The binder covers a mostly helical surface of its target, a DUF488 domain-containing protein, where leucine, isoleucine and phenylalanine side chains lie among lysines and other polar residues. It is a 66-residue minibinder that meets this surface with two helices and their connecting loop. All structures and binding effects described here are computed rather than measured.

Target sequence: MFLDKKEMRDMLKIKRIYDPVEKDDGIRILVDRLWPRGVRKDKVDVWLKDIAPSDELRTWFNHDPNKWEEFKKKYFEELSKNPKLDILLQLIKKGENVTLLYTSKSPYNNAVALKEFLDKIFKAS

Starting binder: SKEYKEELEDNKETEEILKQLIKVYAENGLDPEIYKILKIFLEEVKEKIKELREKIASGDGSGENQ

The two are predicted to dock like this:
């Protein structure tokens, strides 16, 4: 099955896990390392914790806007070496809508970085 | 040409990401269809880099003869 870059971008979004579930969310994938407190299991289709930033990287970054560009570079390096990315790409390949879920209130978070990573490798040219 | 240079650096970053992913896929025997897709994307990025290099080289001489 061949992935269409435009179709990939149109079907991939990010959302805070606490925002309302919507019909077009499709496959709901939690990409945080820790399960968010008070969230029922039925809110998440797949918990893909192993593609979250390493604990070392997360602790160093701590959502500091001044570290955002360096964080993304470091996280992209982790992702490019991580075989568990295959699980995420297989889900996206199915052609369903995909929503990446995260818990942070910061706009500088791992789900934003992950979507940017995916957009880079699937960008239209 | 500043815009083309920024796009070139972005595509070079993407090229390195794709090379590393392809290596991981081969080494771990991961999904073969995705492996093929990643190789196709790598070739597209390589072609885009070639195009951007040509535009940067010719764009500096815009409006001038050779």
């Amino acid at each position: 099955m061949f992935l269409d870059k435009k179709e990939m971008r149109d079907m991939l979004k990010i959302k805070r896990i606490y925002d309302p579930v919507e019909k077009d969310d499709g496959i709901r994938i939690l990409v945080d390392r820790l399960w968010p407190r008070g969230v029922r299991k039925d809110k998440v289709d797949v918990w893909l914790k192993d593609i979250a930033p390493s604990d070392e990287l997360r602790t160093w970054f701590n959502h500091d806007p001044n570290k955002w560009e360096e964080f993304k570079k470091k996280y992209f390096e982790e992702l490019s070496k991580n075989p568990k990315l295959d699980i995420l790409l297989q889900l996206i390949k199915k052609g369903e809508n995909v929503t990446l879920l995260y818990t942070s209130k910061s706009p500088y978070n791992n789900a934003v970085a992950l979507k940017e990573f995916l957009d880079k490798i699937f960008k239209a040219s | 040409s500043k815009e083309y240079k920024e796009e070139l650096e972005d595509n070079k970053e993407t090229e390195e990401i794709l090379k590393q992913l392809i290596k991981v896929y081969a080494e771990n025997g991961l999904d073969p269809e995705i492996y093929k897709i990643l190789k196709i994307f790598l070739e597209e990025v390589k072609e885009k880099i070639k195009e951007l290099r040509e535009k940067i080289a010719s764009g500096d001489g815009s409006g001038e003869n050779q």

## Candidate 1: Gln20 and Glu33

In our computational screen, Gln20 to Trp with Glu33 to Arg is predicted to weaken binding greatly. Originally, Gln20 in helix 1 rests against target Ser80 and Lys81, while Glu33 in helix 2 pairs with target Lys93. The variant cannot be placed reliably, so crowding and charge repulsion are only possible explanations. The starting design stands.

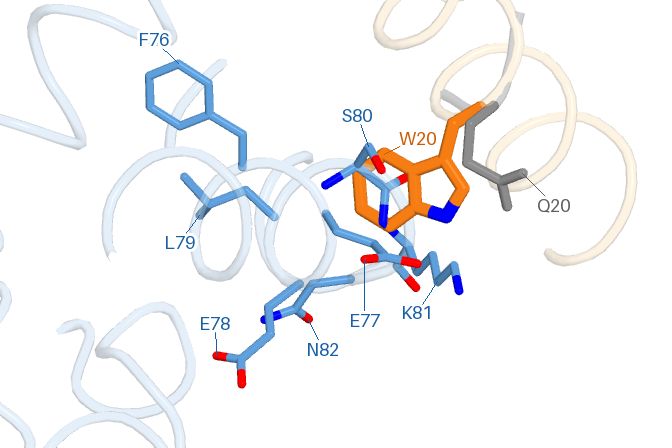
Gln20 to Trp, overlaid on the earlier pose near target Ser80 and Lys81, with the old side chain gray, the new one orange and target residues blue. These views use one predicted model apiece and draw its polar contacts as dashes; the text follows the consensus of the predictions, so the two can differ.

## Candidate 2: Asp31 and Glu44

Next to the starting design, the variant with Asp31 to Lys and Glu44 to Arg is predicted to bind far worse. Loop residue 31 loses its salt bridge to target Lys93, and residue 44 in helix 2 trades one with target Lys5 for a hydrogen bond to the Ser125 backbone. Placing positive charges near these lysines is plausibly costly, and neither mutation is kept.

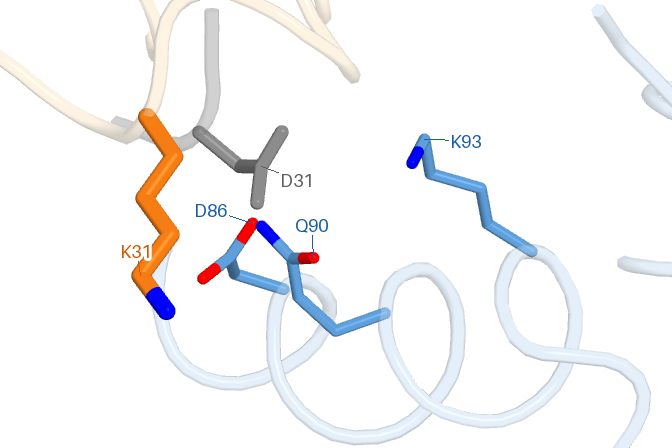
Asp31 to Lys beside target Asp86, Gln90 and Lys93.

## Candidate 3: Leu18 and Glu44

For Leu18 to Val with Glu44 to Val, computed binding is much weaker. Leu18 in helix 1 had touched target Ile121, and Glu44 had paired with target Lys5. No dependable complex emerges, but short, uncharged valine may replace neither interaction. Both mutations are dropped.

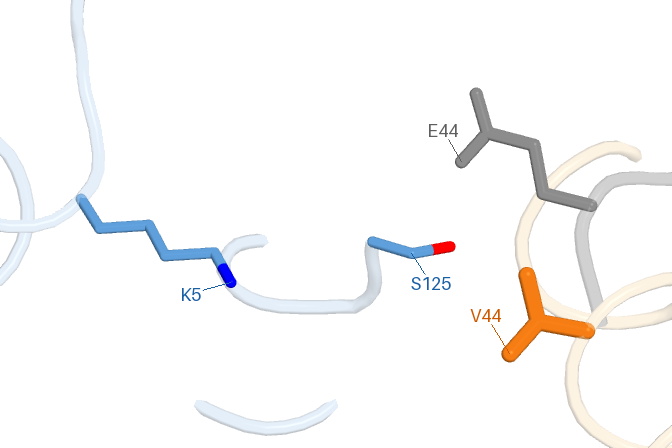
Glu44 to Val near target Lys5 and Ser125.

## Candidate 4: Asn28 and Leu30

Asn28 to Phe with Leu30 to Met is expected to leave the binder about as able to bind. Residue 28 in helix 1 still meets target Pro83, and loop residue 30 still covers target Pro83 and Asp86. The new side chains find no new partners, and the starting design is retained.

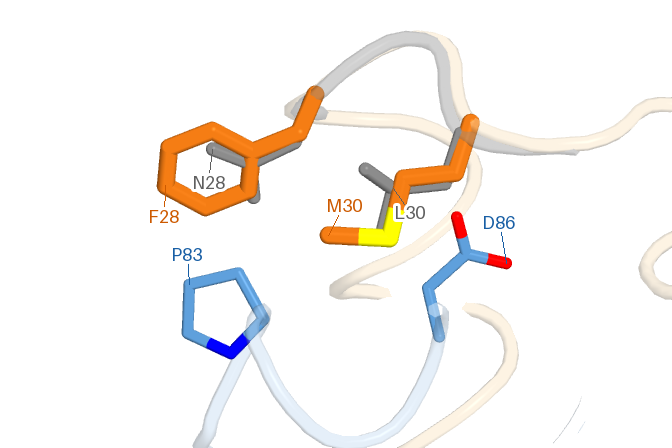
Asn28 to Phe and Leu30 to Met beside target Pro83 and Asp86.

## Candidate 5: Glu9 and Phe41

Glu9 to Ala with Phe41 to Lys is predicted to strengthen binding. Residue 9 in helix 1 has no lasting target contact in either form. In helix 2, Phe41 lay against target Lys5, Ile121 and Phe122, whereas Lys41 keeps Ile121 and hydrogen-bonds to the target's Lys123 backbone. Binder Thr14 also gains contact with target Lys120.

Lysine may suit this site by combining a hydrocarbon stem with a polar tip, although the mutations' effects cannot be separated. Both carry forward as the best design so far.

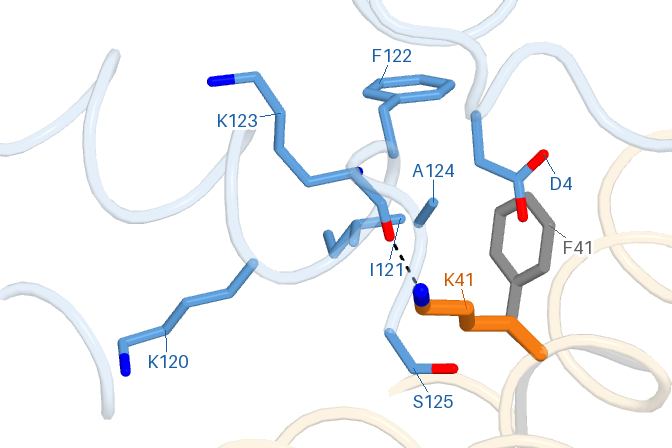
Phe41 to Lys near target Ile121, Phe122 and Lys123.

## Candidate 6: Asp10 and Leu30

Next to the best design so far, the variant with Asp10 to Tyr and Leu30 to Asn is modelled as binding far worse. In helix 1, Tyr10 touches target Lys120 but cannot preserve the salt bridge. Asn30 lets go of target Pro83 and Asp86, and binder Val24 loses target Lys81 and Pro83. Both ends of the helix appear loosened, and the pair is discarded.

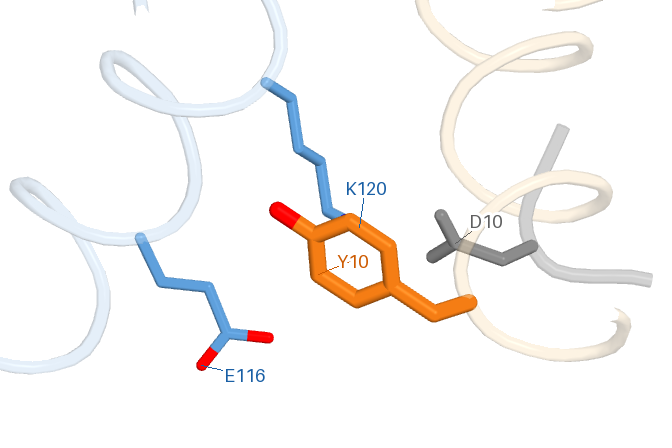
Asp10 to Tyr beside target Glu116 and Lys120.

## Candidate 7: Leu18 and Leu21

Computation gives much weaker binding for Leu18 to Lys with Leu21 to Tyr. Leu21 in helix 1 sat among target Ser80, Leu85, Phe117 and Ile121, and tyrosine exchanges Phe117 for Leu89. Both new residues hydrogen-bond to the target backbone, while binder Lys41 loses its own bond. Burying polar groups may cost more than the new bonds repay. Neither mutation is adopted.

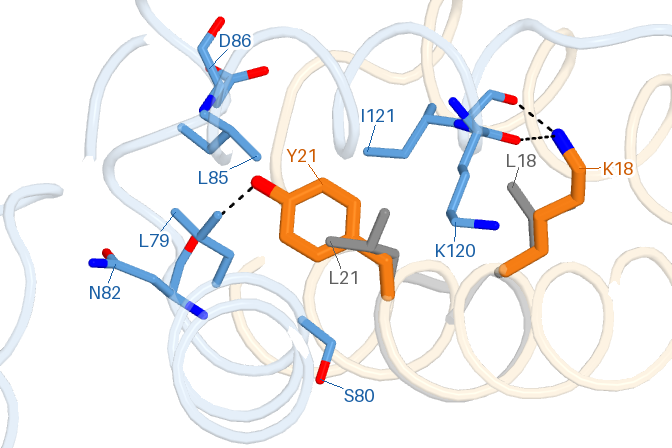
Leu18 to Lys and Leu21 to Tyr near target Asn82, Leu85, Lys120 and Ile121.

## Candidate 8: Gln20 and Leu30

Gln20 to Asn with Leu30 to Asn is expected to leave the binder far less able to bind. Gln20 had reached target Ser80 and Lys81, and Leu30 target Pro83 and Asp86. The new arrangement is uncertain, but this second setback involving Asn30 suggests that the loop needs a nonpolar residue there. Both are set aside.

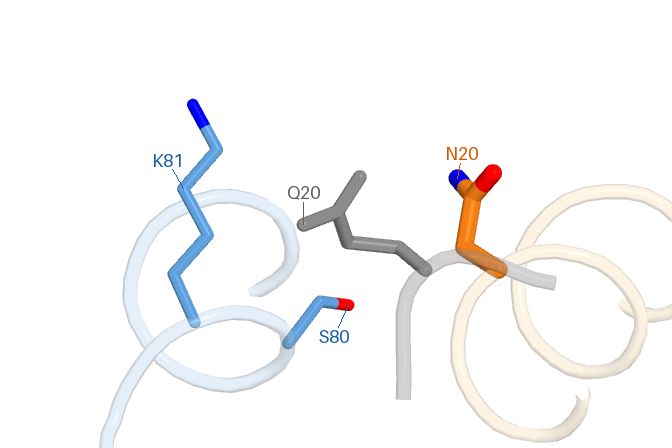
Gln20 to Asn beside target Ser80 and Lys81.

## Candidate 9: Tyr25 and Glu33

Tyr25 to Asn with Glu33 to Trp is predicted to weaken binding sharply. Tyr25 in helix 1 had leaned on target Asp86 and hydrogen-bonded to it, while Glu33 only grazed target Lys93. Asparagine may be too short to substitute, though there is no trustworthy structure to confirm this. Neither mutation is kept.

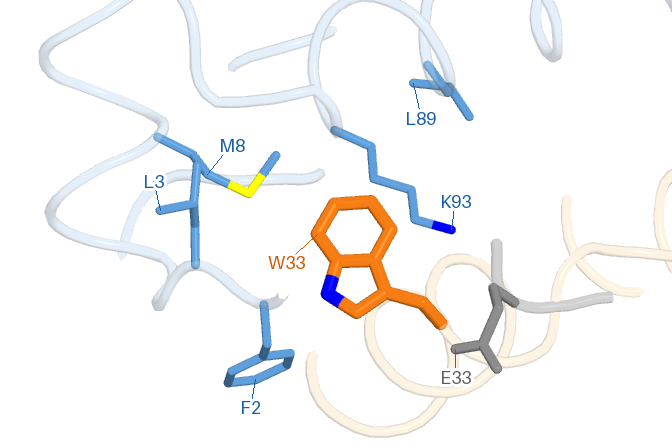
Glu33 to Trp near target Phe2, Leu89 and Lys93.

## Candidate 10: Ile17 and Leu21

Compared with the best design so far, the variant with Ile17 to Val and Leu21 to Glu is predicted to bind far worse. Ile17 in helix 1 had contacted target Phe76 and Phe117, adjoining the largely hydrophobic site of binder Leu21. The binding mode is unresolved, but trimming one side chain and burying a charge with the other probably disrupts this patch. Both are dropped.

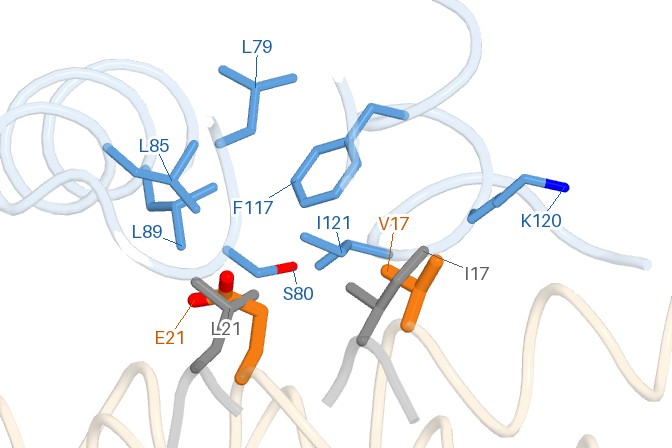
Ile17 to Val and Leu21 to Glu near target Leu85, Phe117 and Ile121.

## Candidate 11: Leu18 and Lys41

For Leu18 to Phe with Lys41 to Asp, computed binding is much weaker. Leu18 had only brushed target Ile121, and the variant has no reliable placement. Aspartate's side chain cannot donate lysine's hydrogen bond to the target Lys123 backbone, and phenylalanine may be too bulky. The pair is not retained.

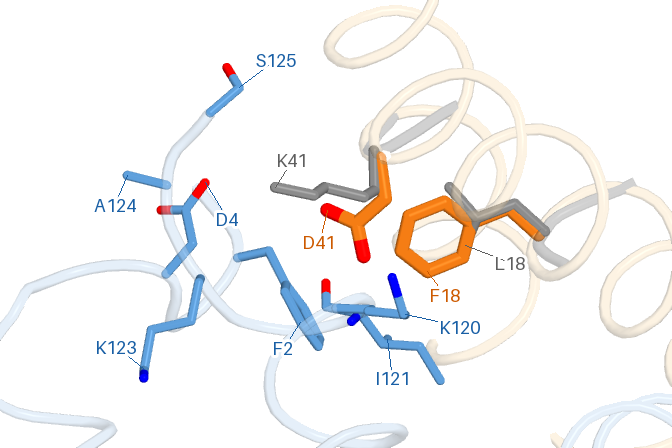
Leu18 to Phe and Lys41 to Asp, overlaid on the earlier pose near target Asp4, Ile121 and Lys123.

## Candidate 12: Tyr25 and Glu33

Tyr25 to His with Glu33 to Phe is expected to leave the binder much less able to bind. Histidine may not reach target Asp86 as tyrosine does, and phenylalanine removes a negative charge near target Lys93. Both ideas are tentative because the complex is poorly defined, and neither mutation advances.

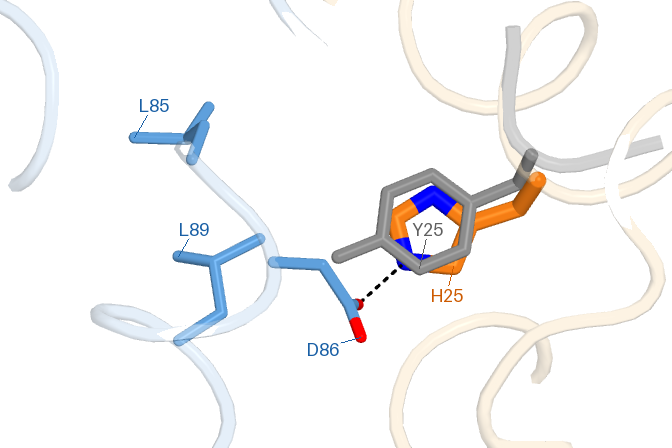
Tyr25 to His beside target Leu85, Asp86 and Leu89.

## Candidate 13: Tyr25 and Lys41

In our screen, Tyr25 to Arg with Lys41 to Asn is predicted to weaken binding greatly. The replaced residues had hydrogen-bonded to target Asp86 and Lys123, respectively. Arginine could in principle pair with that aspartate, yet no convincing complex forms, perhaps because tyrosine's ring or lysine's reach is missed. Both mutations are discarded.

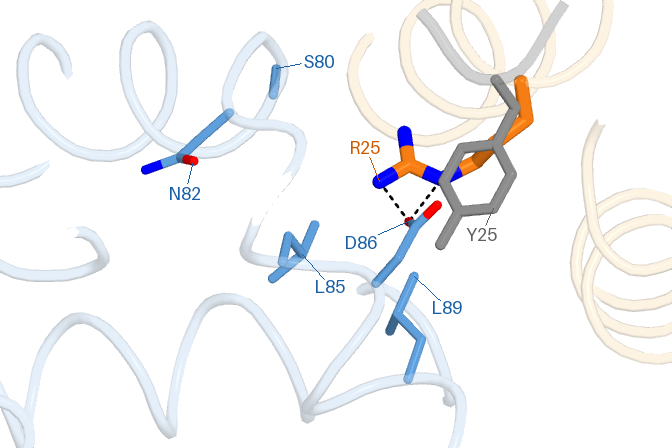
Tyr25 to Arg near target Asn82, Asp86 and Leu89.

## Candidate 14: Leu30 and Ile37

Next to the best design so far, the variant with Leu30 to Phe and Ile37 to Met is modelled as binding worse. Phe30 retains target Pro83 and Asp86, while residue 37 in helix 2 moves from target Phe2 to Phe122. Binder Val24 loses target Lys81 and Pro83, possibly because the larger ring holds it away. This pair is not kept.

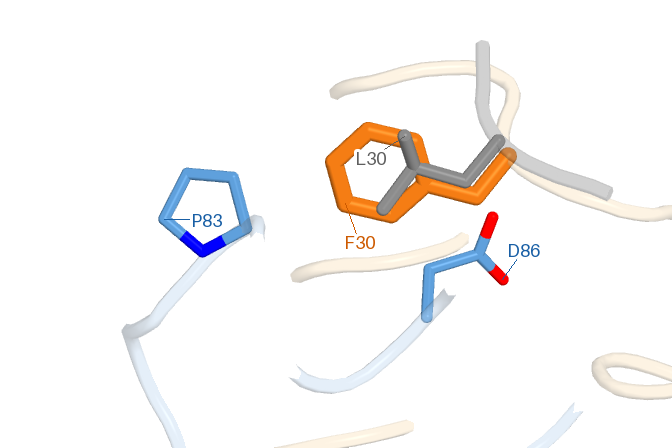
Leu30 to Phe beside target Pro83 and Asp86.

## Candidate 15: Thr14 and Gln20

Computation gives far weaker binding for Thr14 to Gln with Gln20 to His. In helix 1, residue 14 still touches target Lys120, but binder Asp10 loses its salt bridge to that lysine. His20 keeps target Ser80 and loses Lys81. The broken charge pair may contribute, though these modest changes hardly explain so large a decline. Neither mutation is adopted.

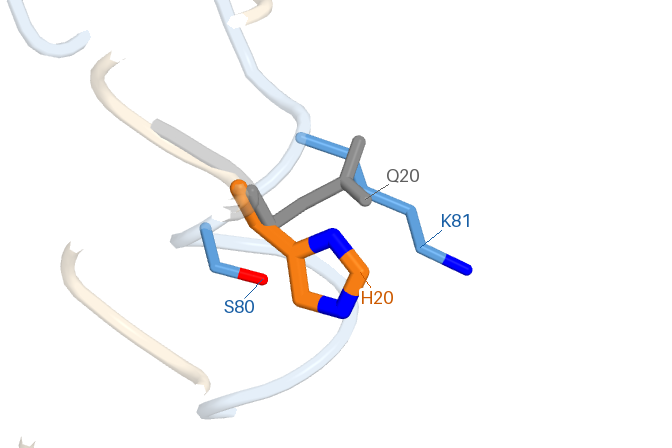
Gln20 to His beside target Ser80 and Lys81.

## Candidate 16: Val24 and Ile37

Val24 to Met with Ile37 to Met is expected to leave the binder better able to bind. In helix 1, Met24 keeps target Lys81 and Pro83 and adds Asn82, while Met37 keeps target Phe2 and adds Lys93 and Phe122. The broader packing of these flexible side chains seems to outweigh losses elsewhere, including the salt bridge from binder Asp31 to target Lys93. Met37 also appears in candidate 14, so any benefit may depend on its partner. Both mutations are kept.

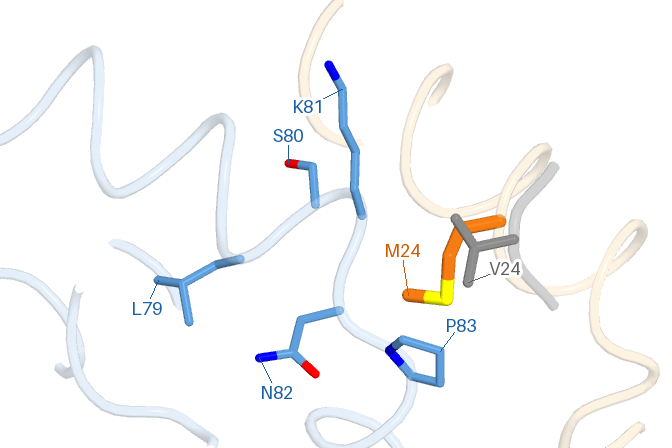
Val24 to Met beside target Lys81, Asn82 and Pro83.

## The resulting design

The best design overall is candidate 16, which carries Glu9 to Ala, Val24 to Met, Ile37 to Met and Phe41 to Lys. It is predicted to bind far better than the starting design, with a confidently modelled interface.

Final binder: SKEYKEELADNKETEEILKQLIKMYAENGLDPEIYKMLKIKLEEVKEKIKELREKIASGDGSGENQ

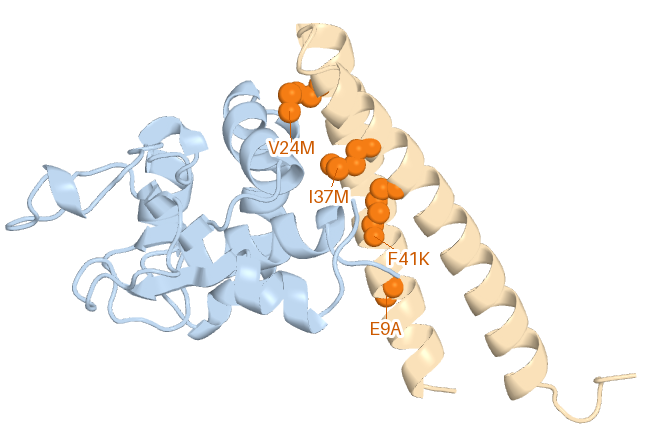
The final complex, with the target pale blue, the binder pale orange and side chains that differ from the start as orange spheres.

Because every candidate pairs two mutations, preferences at single positions remain inferences. The predictions favor a hydrophobic center, with binder Ile17 and Leu21 covering target Phe76, Phe117 and Ile121, and binder Ile34 against target Leu89. Around it, they favor long, flexible nonpolar side chains at binder positions 24 and 37, and leucine or methionine at 30. The preferred polar contacts join binder Tyr25 to target Asp86, binder Lys41 to the target Lys123 backbone, and binder Asp10 and Glu13 to target Lys120.

On the binder, the predictions argue against polar or charged residues at 21, asparagine or phenylalanine at 30, short polar residues at 41, and replacing Leu18, Gln20 or Tyr25 with the residues tried. They also favor keeping acidic residues at 31, 33 and 44 over introducing positive charges along this lysine-rich rim.